The target was a GPW/gp25 family protein from an uncultured Rikenella species.

Target sequence: MSSKTITQIVRLGRKTLEESIRDNIRTILLTSRGEVPFRPRFGLGAERLLGGGMQSLDIAYEVADQLSRYEKRIKVRQVVTTEPEPGRREVAIHYEILSTTELQTLTISNQ

Starting antibody Fv, with heavy (HC) and light (LC) chains each numbered sequentially: VH: QVQLVQSGAEVKKPGESVKVSCKASGYTFTDGYMHWVRQAPGQGLEWMGWIAPKFDLIQYNEKFKGRVTITADKSTSTAYMELSSLRSEDTAVYYCARQYRSDTYWGQGTTVTVSS VL: DIQMTQSPSSLSASVGDRVTITCKASQNISSFLAWYQQKPGKAPKLLISSASSLQSGVPSRFSGSGSGTDFTLTISSLQPEDFATYFCQQNYSMPVTFGQGTKVEIK

Computed backbone of the complex, before any changes:
Amino acid sequence: MSSKTITQIVRLGRKTLEESIRDNIRTILLTSRGEVPFRPRFGLGAERLLGGGMQSLDIAYEVADQLSRYEKRIKVRQVVTTEPEPGRREVAIHYEILSTTELQTLTISNQ
Amino acid sequence: QVQLVQSGAEVKKPGESVKVSCKASGYTFTDGYMHWVRQAPGQGLEWMGWIAPKFDLIQYNEKFKGRVTITADKSTSTAYMELSSLRSEDTAVYYCARQYRSDTYWGQGTTVTVSS
Amino acid sequence: DIQMTQSPSSLSASVGDRVTITCKASQNISSFLAWYQQKPGKAPKLLISSASSLQSGVPSRFSGSGSGTDFTLTISSLQPEDFATYFCQQNYSMPVTFGQGTKVEIK
């Protein structure tokens, strides 16, 4: 096995961790409550979060609560809700990956 | 019974800072948000920011451009708002307000006067 | 920022009158609007949340309606204790913003 092959595997592993976390955050926040059998509190739902079904003051609290329950590999540092253009709601989640201490931002938006 | 008791009135000069305290009782302090809102004489209400102590999350109104610092001490159930680089237009009554779900409770207000 | 515009800025009415106050948002805020009452020298008091949900302990003569951009607070039969300033607040988008207020004076 060459040195090049080992380096590629390590880079793929690191990419997979960050991608795994981002994918899990999307799943948690965009899954409607009741879609997961036996987990009635799981999820916020895309329409609630992005479609105006939640008031902005509730978003940060509910996002932090969901992620504290279902994504333990991170610490949420900030949640920012904006509407940079009319009809385009964005939720930016700033988090720290606990194992690496790296800071990441995931922005979820409609469209 | 929910109570929010704020620190007393303050008189400041331009360029100084003020730190207003808000001591909470009658509920679980880490539940919900603590807001800071001000009202200049004869004017409407202006939202300054909130803190959610359970998650150590804070959001500021960008209008204040880093002049406001909101903190909470969970051990004393006390929230703080510090406003720096005071100007005469910062003369106002400053309120803390607790919000949890549909419940909203306000402190009595703290008058801050900024004059040369 | 979402601007909240109230009208009228002030009004005079007699006890028993029906009073209507409007609030217009600069963009669609769904139903995420609250109404507050403030008496001189006092902190605001929440009357209505989510455009139409009456808070506990608030008299049934107060009602709210509307969605989208246009909202209305109605006092069906004005009482002497209703002399106050009323204002709306949106909770749809940050920053939280308030209307300028409507002063209700009893004639």

Every structure and every effect on binding described here was computed rather than measured.

## Round 1: HC F55L and Y100R

With HC F55L and Y100R, predicted binding went up, and this variant became the parent. In CDR-H2, leucine kept phenylalanine's packing against target Y61, A64 and D65, and its backbone gained a hydrogen bond to target K75. In CDR-H3, where tyrosine had only grazed target Y61, arginine lay against it and formed a salt bridge with target E62, as did neighbouring HC R101. Charge pairing plausibly helped, though neither substitution was tested alone.

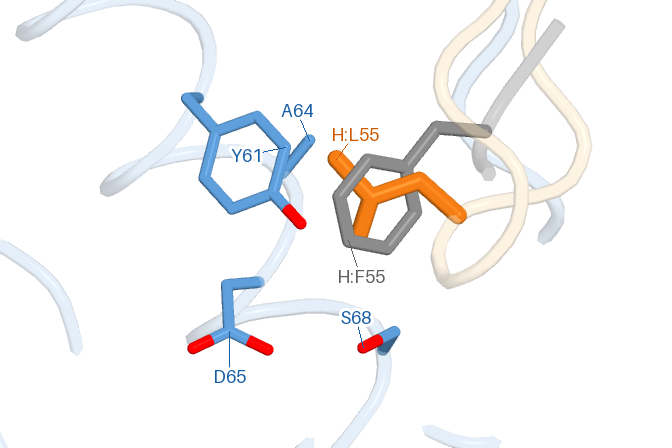
HC F55L beside target Y61, A64, D65 and S68, with the old side chain gray, the new one orange and target residues blue. Only one of the repeated predictions is pictured each time, with dashes for its possible hydrogen bonds; the description keeps to bonds found in a majority of the models.

## Round 2: HC S102G

Against the parent, HC S102G won on predicted binding and was kept. This CDR-H3 serine had made no lasting contact, whereas the glycine backbone hydrogen-bonded to target D58. Nearby, HC Q99 picked up target Q55 and L57. Removing the side chain probably let the loop settle closer.

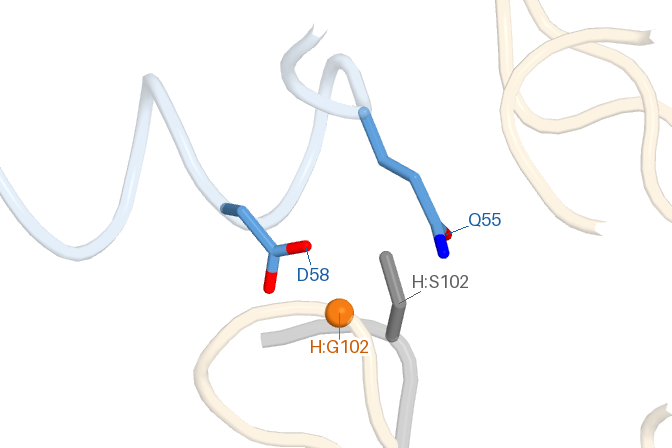
HC S102G with target Q55 and D58.

## Round 3: HC G102D

The HC G102D variant's modelled engagement with the target faded sharply, so glycine stayed. The backbone bond to target D58 disappeared, along with the bond from HC Q99 to target Q55. Aspartate may have both restricted the loop and been repelled by the acidic target D58.

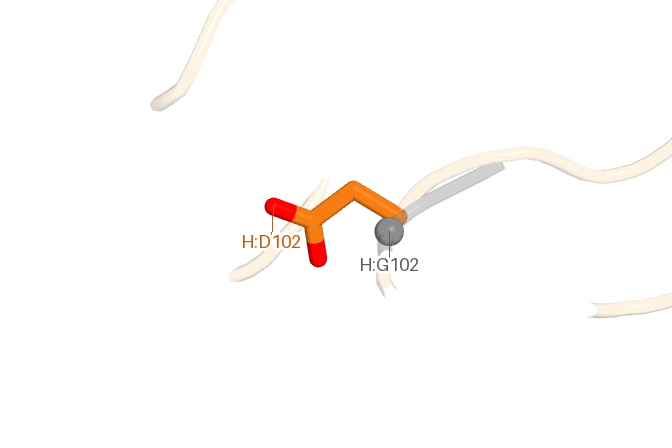
HC G102D, with the parent laid onto the new pose and no target residue near enough to draw.

## Round 4: LC M94Y

The takeaway for LC M94Y was that predicted binding held steady. In CDR-L3, methionine had rested against target L57, while tyrosine only brushed target L57 and Q78. A new hydrogen bond from HC Q59 to target Q78 may have offset the lost packing. Methionine was retained.

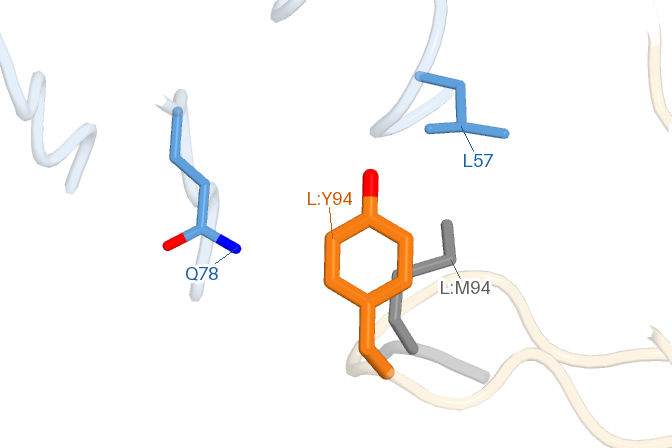
LC M94Y with target L57 and Q78.

## Round 5: HC G32Q and L57R

The variant carrying HC G32Q and L57R performed far worse than the parent in the predictions and was dropped. In CDR-H1, the glycine backbone had bonded to target Y61, and in CDR-H2, the leucine had leaned on target R77. The variant could not be placed reliably, so no new contacts explained the loss or singled out either substitution.

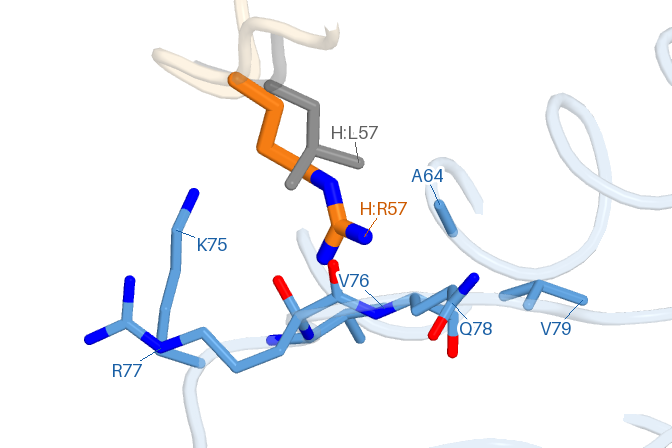
HC L57R laid onto the parent's pose, near target A64 and K75 through V79.

## Round 6: HC Y33P and LC Y92F

Combining HC Y33P with LC Y92F made the predicted hold much looser, and both tyrosines stayed. HC Y33 in CDR-H1 had hydrogen-bonded to the backbone of target L57 and Y61, and LC Y92 in CDR-L3 to that of target E83. In a shifted pose, proline touched target D58 and Y61, and phenylalanine met target E83, R88 and R89. Neither side chain could supply those hydrogen bonds, which suggested that packing alone was a poor replacement.

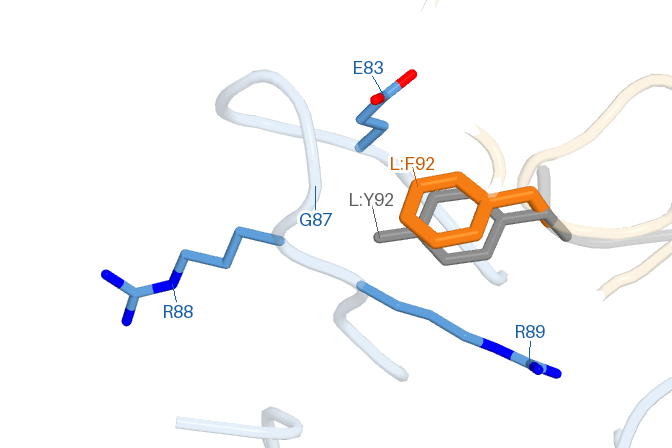
LC Y92F with target E83, G87, R88 and R89, the parent laid onto the new pose.

## Round 7: LC S30T

With LC S30T, predicted binding went down, and serine was retained. This CDR-L1 serine had both touched and hydrogen-bonded to target E83. Threonine kept the contact but lost the bond, perhaps because its extra methyl group turned the hydroxyl away. LC F32 also came off target T81.

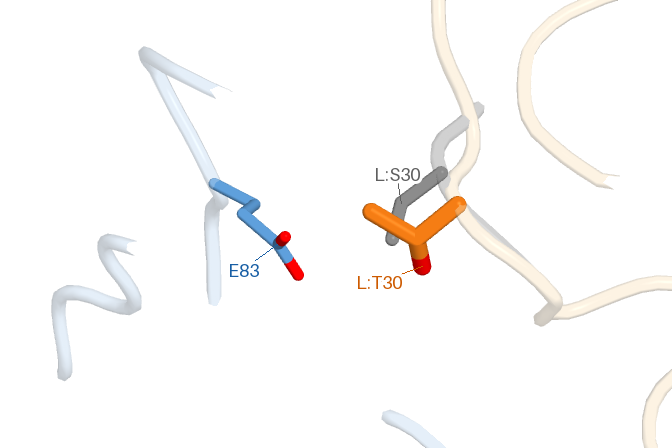
LC S30T with target E83.

## Round 8: LC S50I and N91L

Against the parent, LC S50I with N91L came out ahead on predicted binding, and both were carried forward. In CDR-L2, isoleucine nestled against target G53 and Q55, which serine had scarcely reached. In CDR-L3, leucine traded asparagine's hydrogen bond to target Q55 for packing, keeping the contact with target L57 and the backbone bond to target S56. Target Q55 also lost its bond to HC Q99 but gained one to framework residue LC S49. Together, the substitutions seemed to enclose the glutamine while leaving it a polar partner.

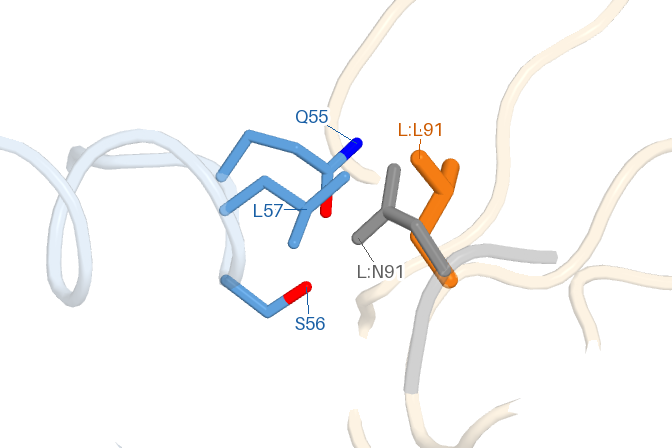
LC N91L with target Q55, S56 and L57.

## Round 9: HC L55F and R100L

Modelled engagement fell steeply with HC L55F and R100L, and neither was kept. Phenylalanine covered leucine's patch plus target S68, but lacked the backbone bond to target K75. Leucine at HC 100 lost both the packing against target Y61 and the salt bridge to target E62. The pose moved, and HC R101 and G102 released target D58. The arginine may have anchored CDR-H3, although its effect was not isolated.

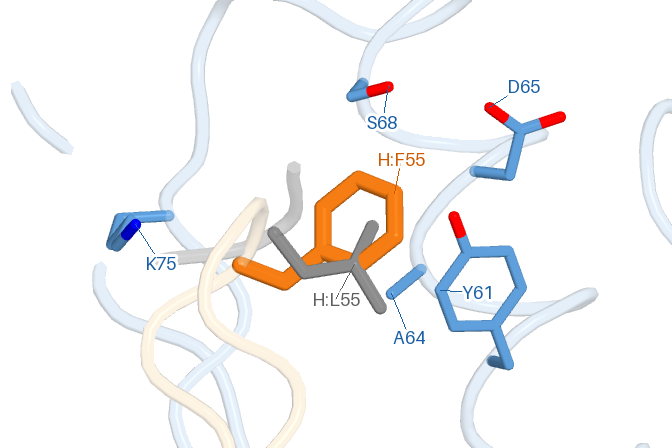
HC L55F with target Y61, A64, D65, S68 and K75.

## Round 10: LC L33Y

For LC L33Y, the upshot was essentially unchanged predicted binding, so the parent stood. This CDR-L1 leucine had skimmed target Q55, and the tyrosine hydrogen-bonded to it through its backbone. The ring itself added no contact, which may explain the tie.

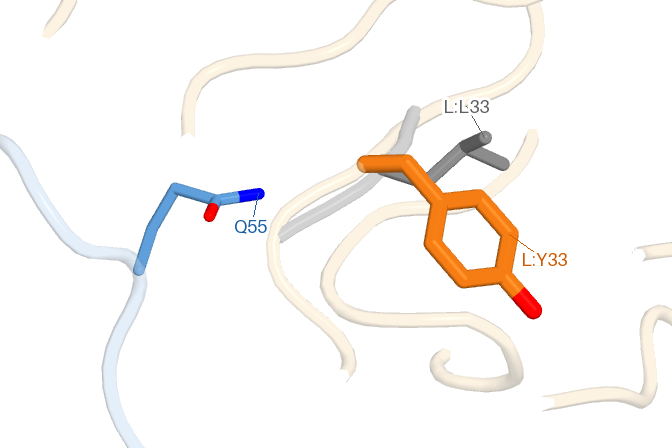
LC L33Y with target Q55.

## Round 11: HC H35Y

The HC H35Y variant was predicted to perform far worse than the parent and was discarded. Tyrosine pressed against target L57, which the CDR-H1 histidine had hardly touched. However, the pose shifted, and HC Y33 lost its bonds to the backbone of target L57 and Y61, bonding to target D58 instead. The larger ring probably gained its contact by displacing more useful ones.

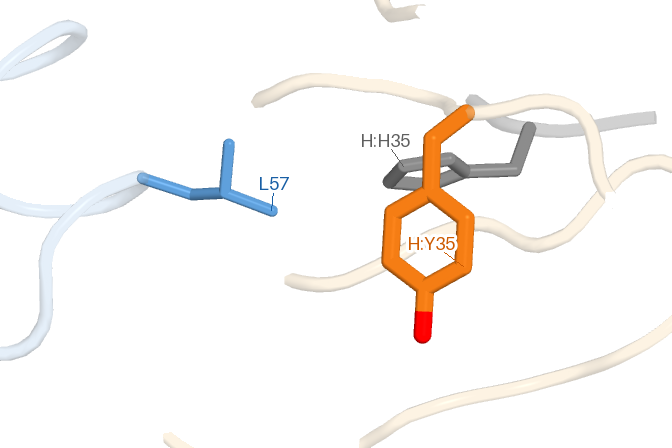
HC H35Y with target L57.

## Round 12: HC L57I and LC I50K

Pairing HC L57I with LC I50K greatly loosened the computed hold, and both were dropped. The HC isoleucine kept leucine's contact with target R77 and added target V76, but the LC lysine left target G53 and Q55 without finding another partner. In the altered pose, HC G32 and Y33 lost their bonds to target Y61. Lysine may have suited that snug site poorly, though either substitution could have moved the binder.

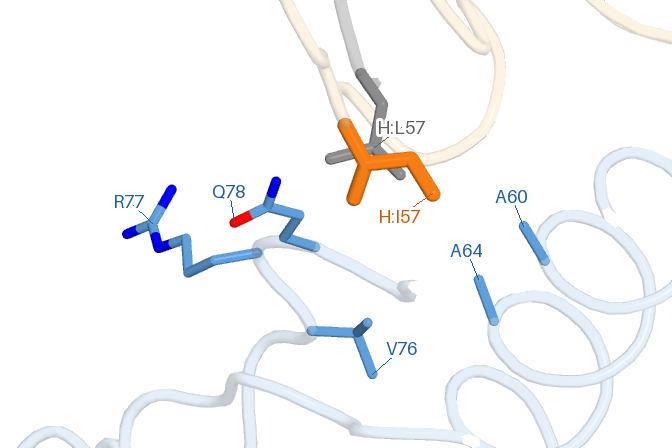
HC L57I with target A60, A64, V76, R77 and Q78.

## Round 13: HC D56G and LC S30R

With HC D56G and LC S30R, predicted binding dropped a long way, and the parent remained. HC 56 in CDR-H2 only grazed target K75 with either residue. At LC 30, arginine replaced serine's hydrogen bond to target E83 with a salt bridge, but also approached target R89, while LC N28 lost its bond to the target E83 backbone. Repulsion between the arginines, or a floppier CDR-H2, could have outweighed the bridge.

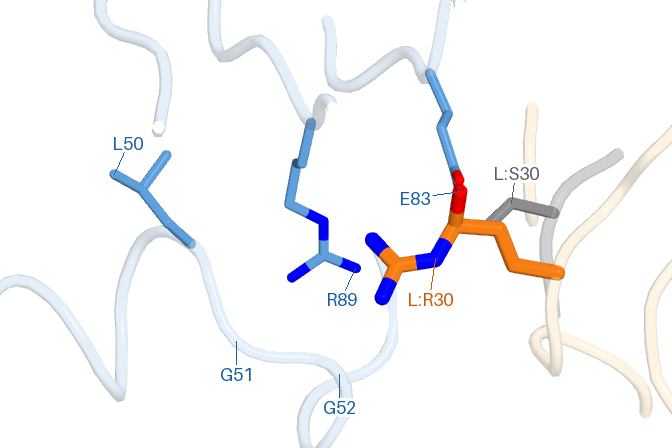
LC S30R with target L50, G51, G52, E83 and R89.

## Round 14: HC G102S

Against the parent, HC G102S lost on predicted binding and was not kept. Restoring serine removed the backbone bond to target D58, leaving only a glancing contact, and LC S49 lost its bond to target Q55. As with aspartate, a side chain here appeared to hinder the loop's approach.

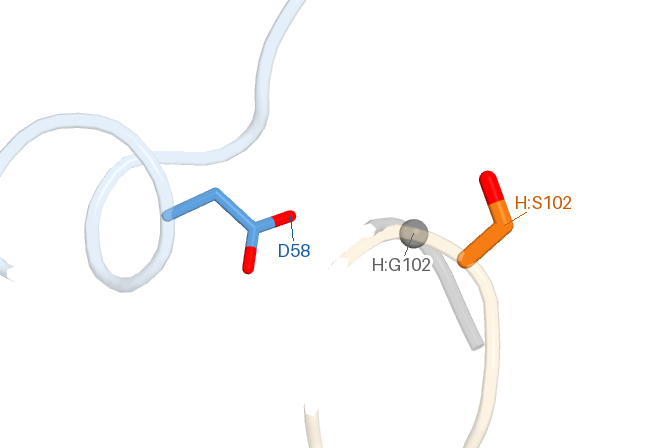
HC G102S with target D58.

## Round 15: HC Y33R and LC Y92M

Modelled engagement weakened with HC Y33R and LC Y92M, so the tyrosines stayed. Arginine kept the bond to the target L57 backbone and formed a salt bridge with target D58, but lost the bond to target Y61. Methionine gave up target T82 and E83, bonding through its backbone to target S56 instead. The pose shifted and HC K54 lost its salt bridge to target D65, so the new contacts apparently did not repay the losses.

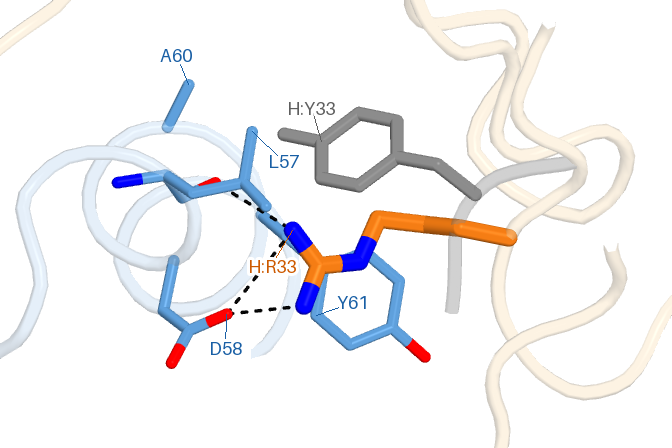
HC Y33R with target L57, D58, A60 and Y61.

## Round 16: HC Q99I

The takeaway for HC Q99I was that predicted binding deteriorated severely, and glutamine stayed. It had packed against target L57 from CDR-H3. No dependable pose emerged with isoleucine, so the contacts could not explain the loss.

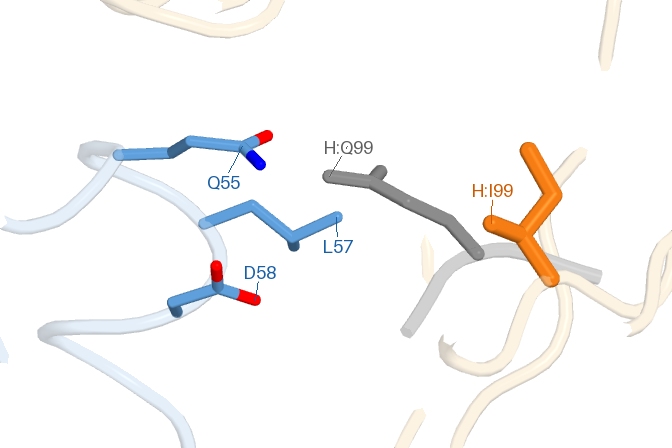
HC Q99I with target Q55, L57 and D58.

## What the predictions favored

The best design came from round 8. It carried HC F55L, Y100R and S102G with LC S50I and N91L, and was predicted to bind far better than the start, with a confidently modelled interface.

Final sequence: VH: QVQLVQSGAEVKKPGESVKVSCKASGYTFTDGYMHWVRQAPGQGLEWMGWIAPKLDLIQYNEKFKGRVTITADKSTSTAYMELSSLRSEDTAVYYCARQRRGDTYWGQGTTVTVSS VL: DIQMTQSPSSLSASVGDRVTITCKASQNISSFLAWYQQKPGKAPKLLISIASSLQSGVPSRFSGSGSGTDFTLTISSLQPEDFATYFCQQLYSMPVTFGQGTKVEIK

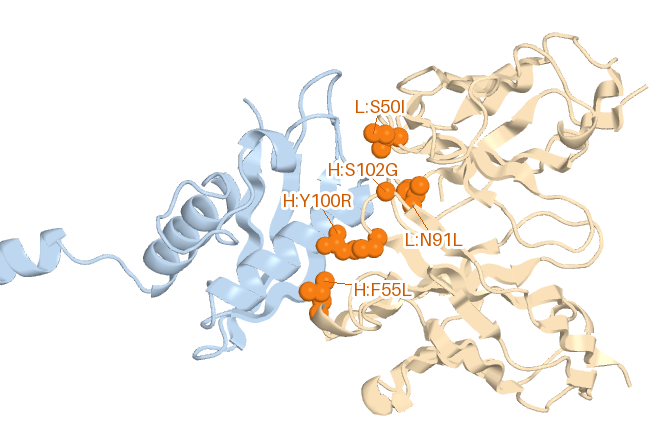
The final complex, with the target pale blue, the binder pale orange and side chains that differ from the start as orange spheres.

Along the target helix bearing L57, D58 and Y61, the predictions favored tyrosine at HC 33 to bond to the target backbone, and glycine at HC 102 to reach target D58. Positive side chains at HC 100 and 54 paired with target E62 and D65, while leucine at HC 55 covered target Y61 and A64. HC Q99 and LC M94 lay against target L57, though LC 94 tolerated tyrosine.

Around target Q55, they favored aliphatic side chains at LC 50 and 91, introduced together, with LC S49 as a polar partner. Near target E83, they preferred the hydrogen-bonding serine at LC 30 and tyrosine at LC 92.

They disfavored serine or aspartate at HC 102, tyrosine at HC 35, isoleucine at HC 99 and threonine at LC 30. Positive charges at HC 57, LC 30 and LC 50 also looked worth avoiding, though each was tried only alongside another substitution. Extra packing or a new salt bridge did not pay when the pose shifted and CDR-H1 lost hydrogen bonds to target Y61.